An arginine sits on a loop just past the end of a helix, with a second arginine next in line. It lies in the middle of the surface we are looking at on our target, a bacterial glutaredoxin, and our binder is an antibody Fv. Every structure here is computed, and so is every verdict on binding: none comes from a measurement.

The target's sequence: MNHIEIYSTNQCPWCNRAKSLLQAKGLDYEEIDVSSDQARLVEMVERSGRRTVPQIFIDDIAIGGFNELSKLDLSEIKAKKSANDTHY

The starting antibody: VH: QVQLQQSGPEDVKPGASVKISCKASGYSFTKRNYAWNWVKQSPGKGLEWLAHILTAGITEYNPSLKSRATLTVDKSSSTVYLELRSLTSEDSSVYYCARREYTRGNSRMSYWGQGTTVTVSS VL: DIVMTQTPSSLPVSLGDQASISCRSSQSEYAPVLSMLLEWYLQKPGQSPKLLIYKVSNRYSGVPDRFSGSGSGTDFTLKISRVEAEDLGIYYCFQSFDTPFTFGAGTKLELK

The predicted pose of the binder on its target:
């Protein structure tokens, strides 16, 4: 299973588009909100070299933002919704 | 061990273009989050960051280049190229490539090429 | 653009002296984050720049412990506790938080 992470803020149209693309492909992701968390913002910059959202990682590899994600062939990626989105 | 080897010196006329290369050896190009940076140093002057290309293919350019530069990557040869167009005498400089690795807590630009001298003269 | 102001531009020393080089960022809004991506380089004559310090205070592999970096917010310092001949050259600070990334203008460490 591949692990997908997206760094986002609360009001980010491009983040919403990226999340919608992943959801349409049936791919789970961990969302990391950087709106009020400077430690997570620093982490995003250290991992990606960029200070803008969204920043998307697949298995720790920096994909970029929505534009880069939208051009990727995701057919070989296997990720399910995380357990925290599931009601038991 | 990583080594960055740059192409040799260029002597060109105003208005010409150059394409200089930076070849990485000793490590896989695609397994980590890298940025290949280009840095300019005019004779007797300091360092100016010009541009970088990230593993994902994202490029960012210093506005001082006035859209005269293009970065490309040949993944099969682990080589990054900087093309500079419409050259003037102000472009006469040494051009360094430098590789940055992006990781949690250890992001740093530790590997540098030997530099490529570009001389623009009429 | 973030401007990195380095002082002094020239620092004459005797071998064995302590040396101190200052770097100040023009950044205002993201000063706490900038400190995580501040680096120091040494360039010796005829050579490529070499990384000394990353992340304000972390010495790169092989860098002697007489080099130390410090600072926070917008003010950063590189110190050399006892200058040796191999330490002579031009020192640059560098920010890689916001593009265009920027170097300070450099500080030439030279013998009196």
């Amino acid at each position: 299973m591949n692990h997908i992470e997206i760094y986002s803020t609360n009001q980010c149209p491009w983040c919403n588009r990226a999340k919608s693309l992943l959801q349409a492909k049936g791919l789970d992701y961990e969302e990391i909100d950087v709106s009020s968390d400077q430690a997570r913002l620093v982490e995003m910059v250290e991992r990606s070299g960029r200070r803008t959202v969204p920043q998307i990682f697949i298995d720790d590899i920096a994909i970029g933002g929505f534009n880069e994600l939208s051009k990727l062939d995701l057919s070989e990626i296997k990720a399910k919704k995380s357990a925290n989105d599931t009601h038991y | 061990q990583v080594q960055l080897q740059q192409s040799g010196p260029e002597d060109v006329k105003p208005g010409a273009s150059v394409k200089i290369s930076c070849k990485a050896s000793g490590y896989s190009f695609t397994k980590r989050n890298y940025a290949w940076n280009w840095v300019k140093q005019s004779p007797g002057k300091g360092l100016e960051w010009l541009a970088h290309i990230l593993t994902a293919g994202i490029t960012e350019y210093n506005p001082s280049l006035k859209s005269r530069a293009t970065l490309t990557v040949d993944k099969s040869s682990s080589t990054v190229y900087l093309e500079l167009r419409s050259l003037t005498s102000e472009d006469s400089s040494v051009y360094y490539c430098a590789r940055r690795e992006y990781t949690r807590g250890n992001s740093r630009m530790s590997y540098w090429g030997q530099g490529t001298t570009v001389t623009v003269s009429s | 653009d973030i401007v990195m102001t380095q002082t002094p531009s020239s620092l004459p020393v005797s071998l064995g002296d302590q040396a101190s080089i200052s770097c100040r960022s023009s950044q205002s809004e993201y000063a706490p984050v900038l400190s995580m991506l501040l680096e120091w380089y040494l360039q010796k004559p005829g050579q490529s720049p070499k990384l000394l310090i990353y992340k304000v205070s972390n010495r790169y592999s092989g860098v002697p412990d007489r080099f130390s970096g410090s600072g926070s917010g917008t003010d950063f310092t590189l110190k050399i506790s006892r200058v040796e001949a191999e330490d002579l050259g031009i020192y640059y600070c560098f920010q890689s938080f916001d593009t265009p990334f920027t170097f300070g203008a450099g500080t030439k460490l030279e013998l009196k």

Numbering runs sequentially along each chain, with no antibody scheme applied. Our arginine is the target's Arg50, which starts out in a salt bridge with heavy-chain Glu60. The light chain covers its neighbour Arg51 and the helix bearing Val42, Val45 and Glu46. The heavy chain reaches the end of that helix and the stretch from the target's Asp60 to Ile63. Each round alters the working design, the best so far, and is compared with it.

## Round 1: light-chain 98

Following light-chain Asp98→Tyr, the target is predicted to be bound as well as by the working design. The aspartate, in CDR-L3, lies against the target's Arg51 and forms a salt bridge with it. Tyrosine keeps the contact without the charge pairing. Perhaps a ring against arginine compensates, or the bridge is worth little. We keep Asp98.

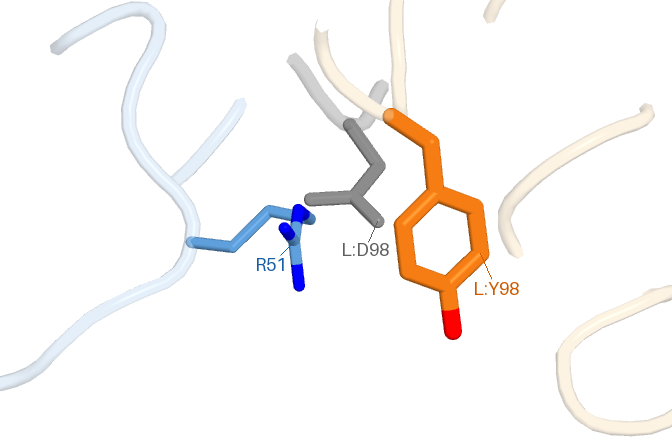
Light-chain Asp98→Tyr beside the target's Arg51, with the old side chain gray, the new one orange and target residues blue. The close-ups each come from a single predicted structure, whose polar contacts are dashed; a bond that most other predictions lack is treated as absent in the text.

## Round 2: light-chain 101

The light-chain Phe101→Leu variant probably binds about equally well, by prediction. Phenylalanine only grazes the target's Gly49, and leucine makes no lasting contact, so there seems little to lose. Phe101 stays.

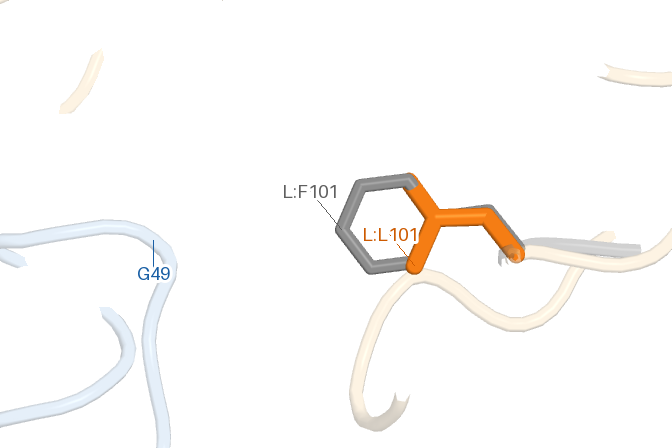
Light-chain Phe101→Leu near the target's Gly49.

## Round 3: light-chain 37

Were the binder to take on light-chain Leu37→Phe, the expected result would be an improvement in binding. Leucine, in CDR-L1, reaches only the target's Val45, whereas phenylalanine spreads across Val42, Val45 and Glu46. A broad, nonpolar ring plausibly covers those helix valines more completely. Nearby, light-chain Tyr30 now leans on and hydrogen-bonds to the target's Arg51, and light-chain Val33 meets the target's Gln38. Phe37 joins the working design.

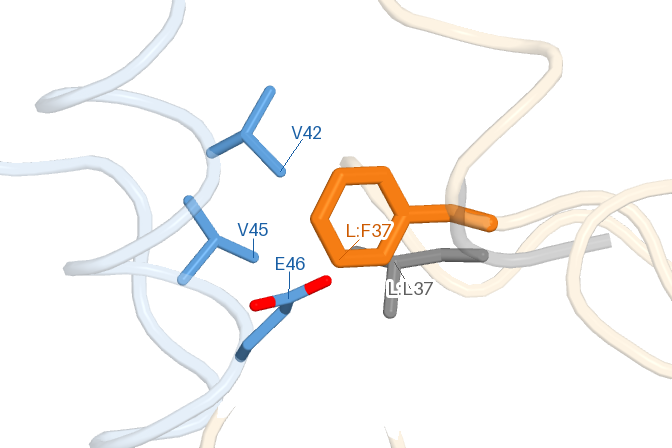
Light-chain Leu37→Phe with the target's Val42, Val45 and Glu46.

## Round 4: heavy-chain 58 and 104, light-chain 37

Next we combine heavy-chain Ile58→Tyr, heavy-chain Arg104→Gln and light-chain Phe37→Trp. Against the working design, predicted binding is judged far worse. The variant cannot be placed reliably on the target, so we can only reason from the old contacts. Ile58 rests against the target's Arg50 and Glu68, and Phe37 against the helix; larger rings might crowd either spot. Arg104 forms salt bridges with the target's Glu5 and Glu43, which neutral glutamine cannot do. We cannot single out a cause, and all three swaps are dropped.

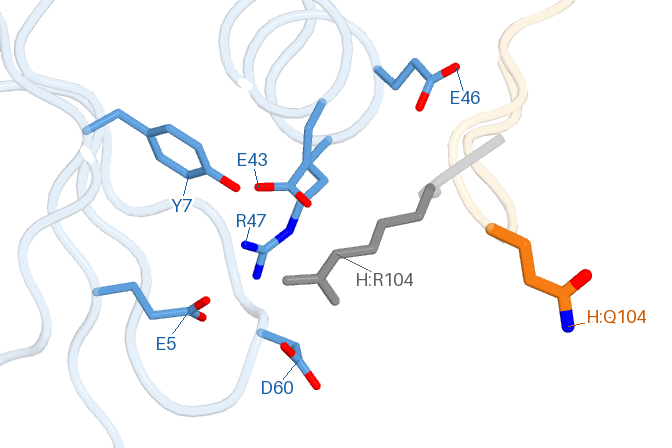
Heavy-chain Arg104→Gln, laid onto the earlier design's pose, with the target's Glu5, Tyr7, Glu43, Glu46, Arg47 and Asp60.

## Round 5: heavy-chain 54, light-chain 37 and 101

Following heavy-chain Leu54→Phe, light-chain Phe37→Ser and light-chain Phe101→Tyr, the target is expected to be bound far more weakly. Again, no trustworthy complex emerges. Small, polar serine would leave the target's valines less covered, but the other swaps may matter too: one puts a ring where Leu54 meets the target's Arg50, and the other adds a hydroxyl near the target's Gly49. The working design stands.

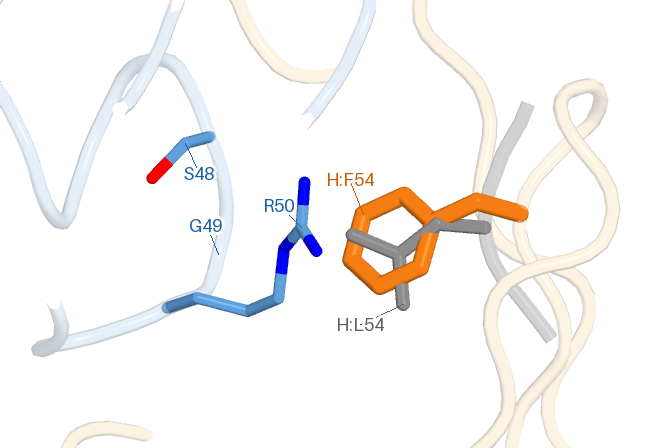
Heavy-chain Leu54→Phe with the target's Ser48, Gly49 and Arg50.

## Round 6: heavy-chain 102

The heavy-chain Tyr102→Leu variant is modelled as the better binder. Tyrosine, in CDR-H3, lies along the target from Glu46 to Gly49, while leucine touches only Arg47.

So why would less contact help? Look at the rest of the heavy chain. Thr55 gains the target's Ile61, and Ile58 trades the target's Glu68 for Ile63 and Gly64. Meanwhile, heavy-chain Leu54 leaves the target's Arg50, and heavy-chain Asn33 loses its close fit against the target's Ala62. One reading is that the smaller side chain lets CDR-H2 settle onto the nonpolar strand. We carry Leu102 forward.

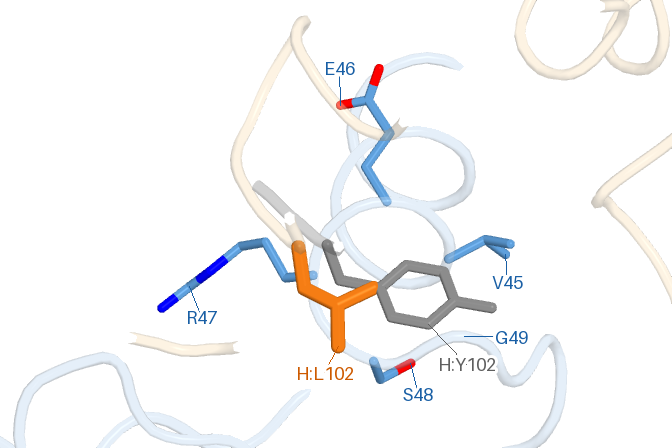
Heavy-chain Tyr102→Leu with the target's Val45, Glu46, Arg47, Ser48 and Gly49.

## Round 7: heavy-chain 106

With heavy-chain Asn106→Thr, we would expect essentially no change in binding. Although this position is in CDR-H3, neither side chain stays in touch with the target, which presumably explains the tie. Asn106 remains.

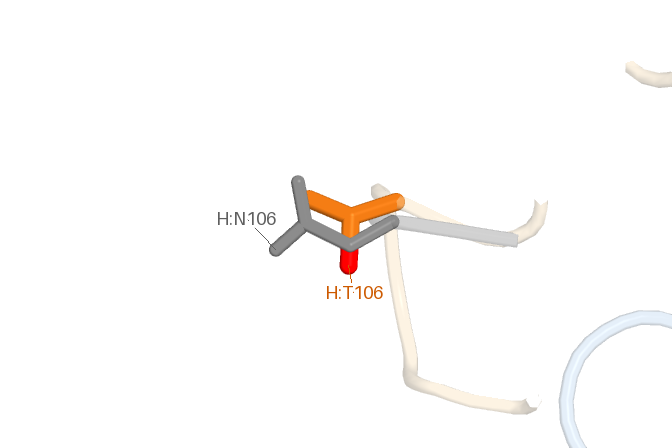
Heavy-chain Asn106→Thr, with no target residue close enough to be drawn.

## Round 8: heavy-chain 58 and 60, light-chain 38

Now heavy-chain Ile58→Val, heavy-chain Glu60→Asp and light-chain Leu38→Ile are assessed together, and their computed binding is judged better. Val58 keeps isoleucine's contacts with the target's Ile63 and Gly64 and adds Arg50. Asp60 preserves the salt bridge to that arginine on a shorter arm. Light-chain position 38 has no sustained contact before or after.

Elsewhere, heavy-chain His52 meets the target's Gly49, and heavy-chain Leu54 and Leu102 both reach the target's Ser48. Shorter side chains may let the antibody sit closer to this loop, though no single swap can take the credit. All three enter the working design.

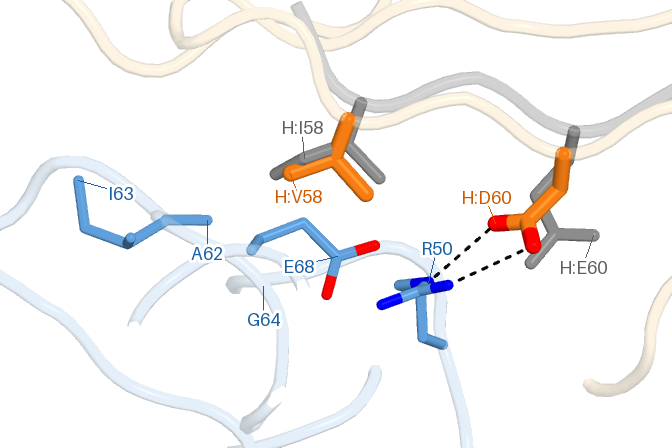
Heavy-chain Ile58→Val and Glu60→Asp with the target's Arg50, Ala62, Ile63, Gly64 and Glu68.

## Round 9: heavy-chain 60 and 104, light-chain 96

Following heavy-chain Asp60→Ala, heavy-chain Arg104→Gly and light-chain Ser96→Gln, the target is predicted to be bound far less well. Ala60 merely brushes the target's Arg50, its salt bridge gone. Gly104 gives up the bridges to the target's Glu5 and Glu43, along with the contact at Arg47. Gln96, like serine, only skims the target's Val45.

The heavy-chain Thr59 backbone gains a hydrogen bond to the target's Arg50, but heavy-chain Leu54, Ala56 and Val58 lose their contacts with the target's Ser48, Ile63 and Arg50, respectively. The missing charge pairs are a likely cause, although we cannot separate their effects. We keep none of these swaps.

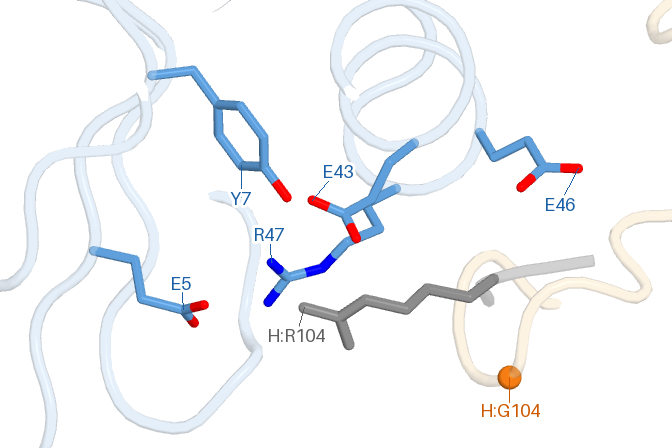
Heavy-chain Arg104→Gly with the target's Glu5, Tyr7, Glu43, Glu46 and Arg47.

## Round 10: heavy-chain 32

The heavy-chain Arg32→Asn variant is expected to bind about equally well. Both side chains, in CDR-H1, make only glancing contact with the target's Ile61, so the positive charge appears to contribute little. Arg32 stays.

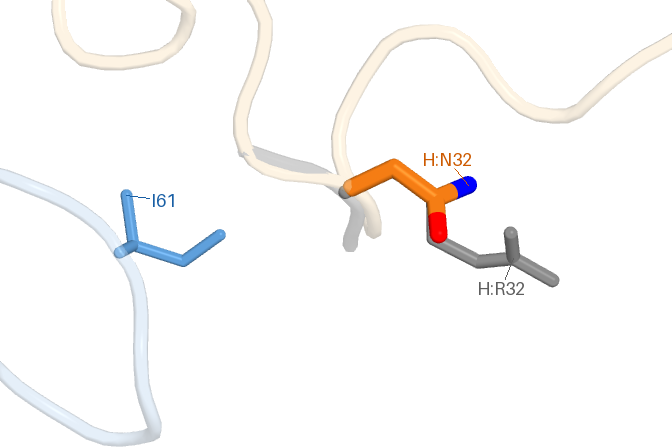
Heavy-chain Arg32→Asn near the target's Ile61.

## Round 11: light-chain 33

Were we to adopt light-chain Val33→Tyr, modelled binding would be about the same. Valine rests on the target's Gln38 and Val42; tyrosine keeps Gln38 and exchanges Val42 for Leu41. That looks like an even trade between nonpolar partners, and we retain Val33.

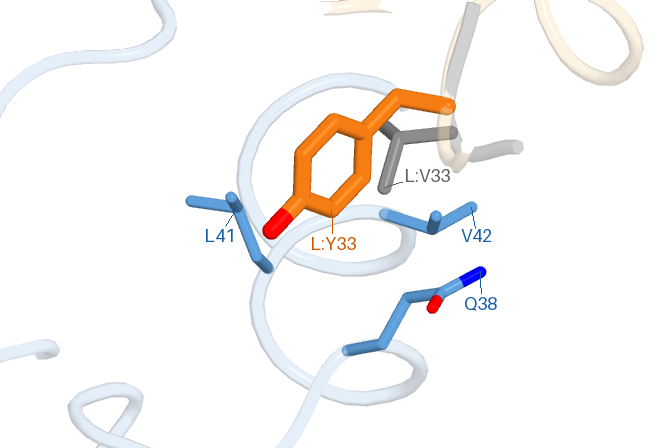
Light-chain Val33→Tyr with the target's Gln38, Leu41 and Val42.

## Round 12: heavy-chain 30

Set against the working design, heavy-chain Thr30→Glu is judged roughly equivalent in predicted binding. Threonine has a faint contact with the target's Ile61, and glutamate finds no regular partner for its charge. We leave Thr30 in place.

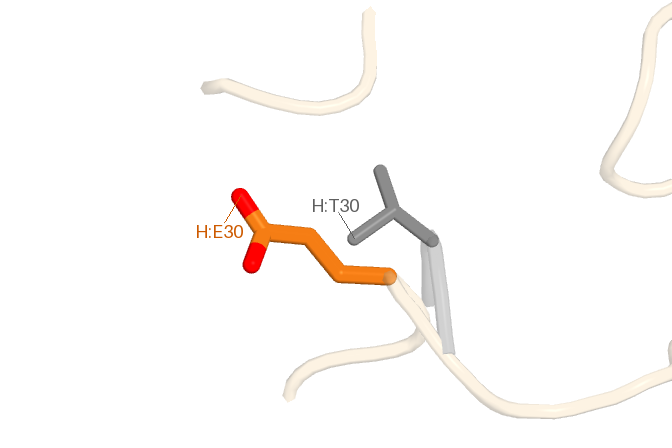
Heavy-chain Thr30→Glu, with no target residue near enough to be drawn.

## Round 13: heavy-chain 32

Following heavy-chain Arg32→Trp, the target is expected to be bound about as well as before. Even this large ring only grazes the target's Ile61. Arginine, asparagine and tryptophan all fare alike, which suggests a position on the fringe of the interface. We keep the arginine.

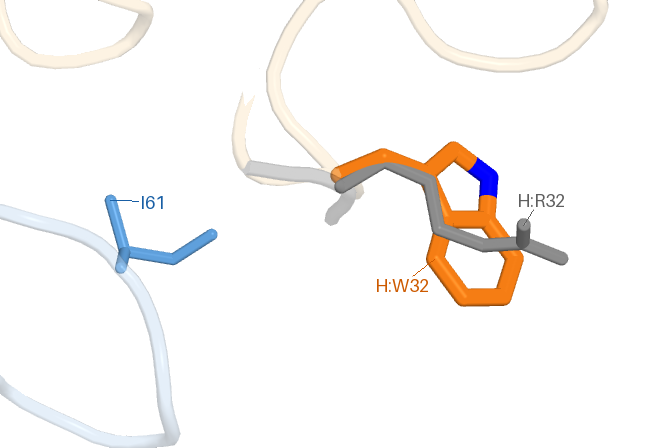
Heavy-chain Arg32→Trp near the target's Ile61.

## Round 14: heavy-chain 33 and 54, light-chain 97

The variant with heavy-chain Asn33→Gly, heavy-chain Leu54→Gly and light-chain Phe97→Ser is predicted to bind far worse, and its position on the target is uncertain. In the working design, Asn33 hydrogen-bonds to the target's backbone at Arg47, Asp60 and Ala62 and touches Ile61. Leu54 rests on the target's Ser48, and Phe97 on the target's Val45 and Arg51. Cutting back all three probably removes too much support at once, and glycines may also loosen the loops. None is carried forward.

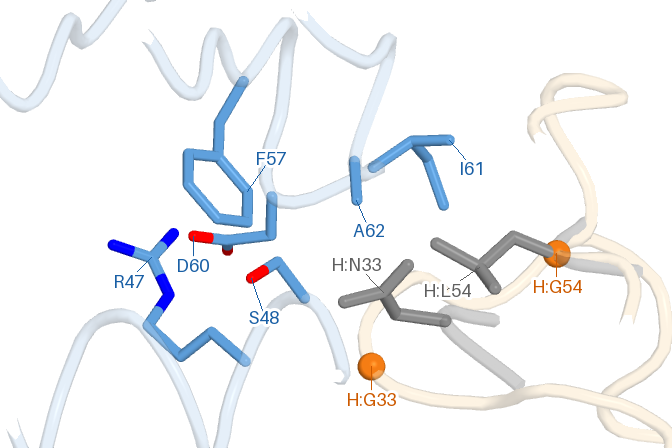
Heavy-chain Asn33→Gly and Leu54→Gly, laid onto the earlier design's pose, with the target's Arg47, Ser48, Phe57, Asp60, Ile61 and Ala62.

## Round 15: heavy-chain 33

With heavy-chain Asn33→Ser alone, the computed result is much the same binding. Serine keeps the hydrogen bond to the backbone of the target's Ala62 but gives up asparagine's other contacts, while heavy-chain Val58 picks up the target's Glu68. Apparently the full network is dispensable when a small polar side chain remains. Asn33 stays.

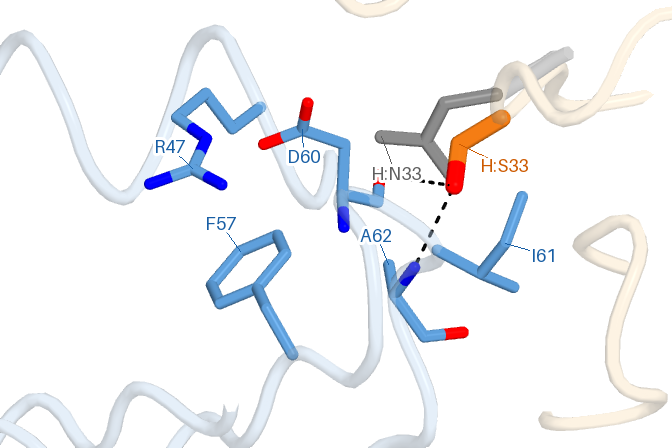
Heavy-chain Asn33→Ser with the target's Arg47, Phe57, Asp60, Ile61 and Ala62.

## What this target wants

Our best design is the one from round 8, carrying light-chain Leu37→Phe and Leu38→Ile with heavy-chain Ile58→Val, Glu60→Asp and Tyr102→Leu. Its interface is modelled with confidence, and it is predicted to bind far better than the starting antibody.

Its sequence: VH: QVQLQQSGPEDVKPGASVKISCKASGYSFTKRNYAWNWVKQSPGKGLEWLAHILTAGVTDYNPSLKSRATLTVDKSSSTVYLELRSLTSEDSSVYYCARRELTRGNSRMSYWGQGTTVTVSS VL: DIVMTQTPSSLPVSLGDQASISCRSSQSEYAPVLSMFIEWYLQKPGQSPKLLIYKVSNRYSGVPDRFSGSGSGTDFTLKISRVEAEDLGIYYCFQSFDTPFTFGAGTKLELK

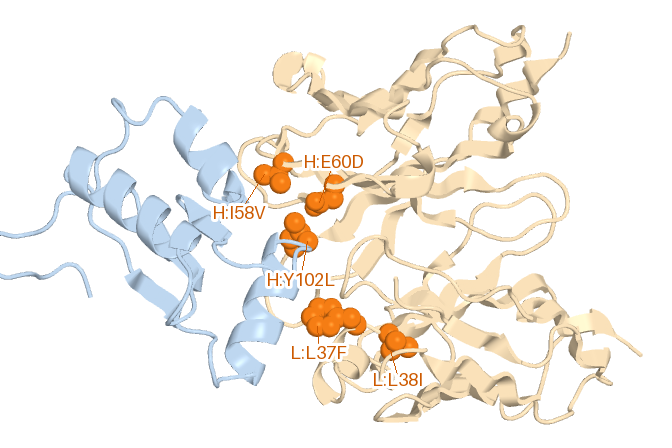
The whole final complex, with the target pale blue, the binder pale orange and the side chains that differ from the start as orange spheres.

The predictions favor nonpolar cover over the target's Val42 and Val45, with phenylalanine at light-chain 37; the phenylalanine at light-chain 97 shares that surface. Around the target's Arg47 to Arg50 and the neighbouring strand, they favor compact side chains: leucine at heavy-chain 102 and, as part of a group of swaps, valine at heavy-chain 58.

They also favor keeping an acid at heavy-chain 60 for the target's Arg50, and arginine at heavy-chain 104 for the target's Glu5 and Glu43, though neither is tested alone. At heavy-chain 33, either asparagine or serine serves to hydrogen-bond to the target's backbone. The salt bridge to the target's Arg51 appears replaceable, and swaps at the fringe change little.

What they argue against is removing both heavy-chain charges together, or sharply shrinking or enlarging several central contact residues at once.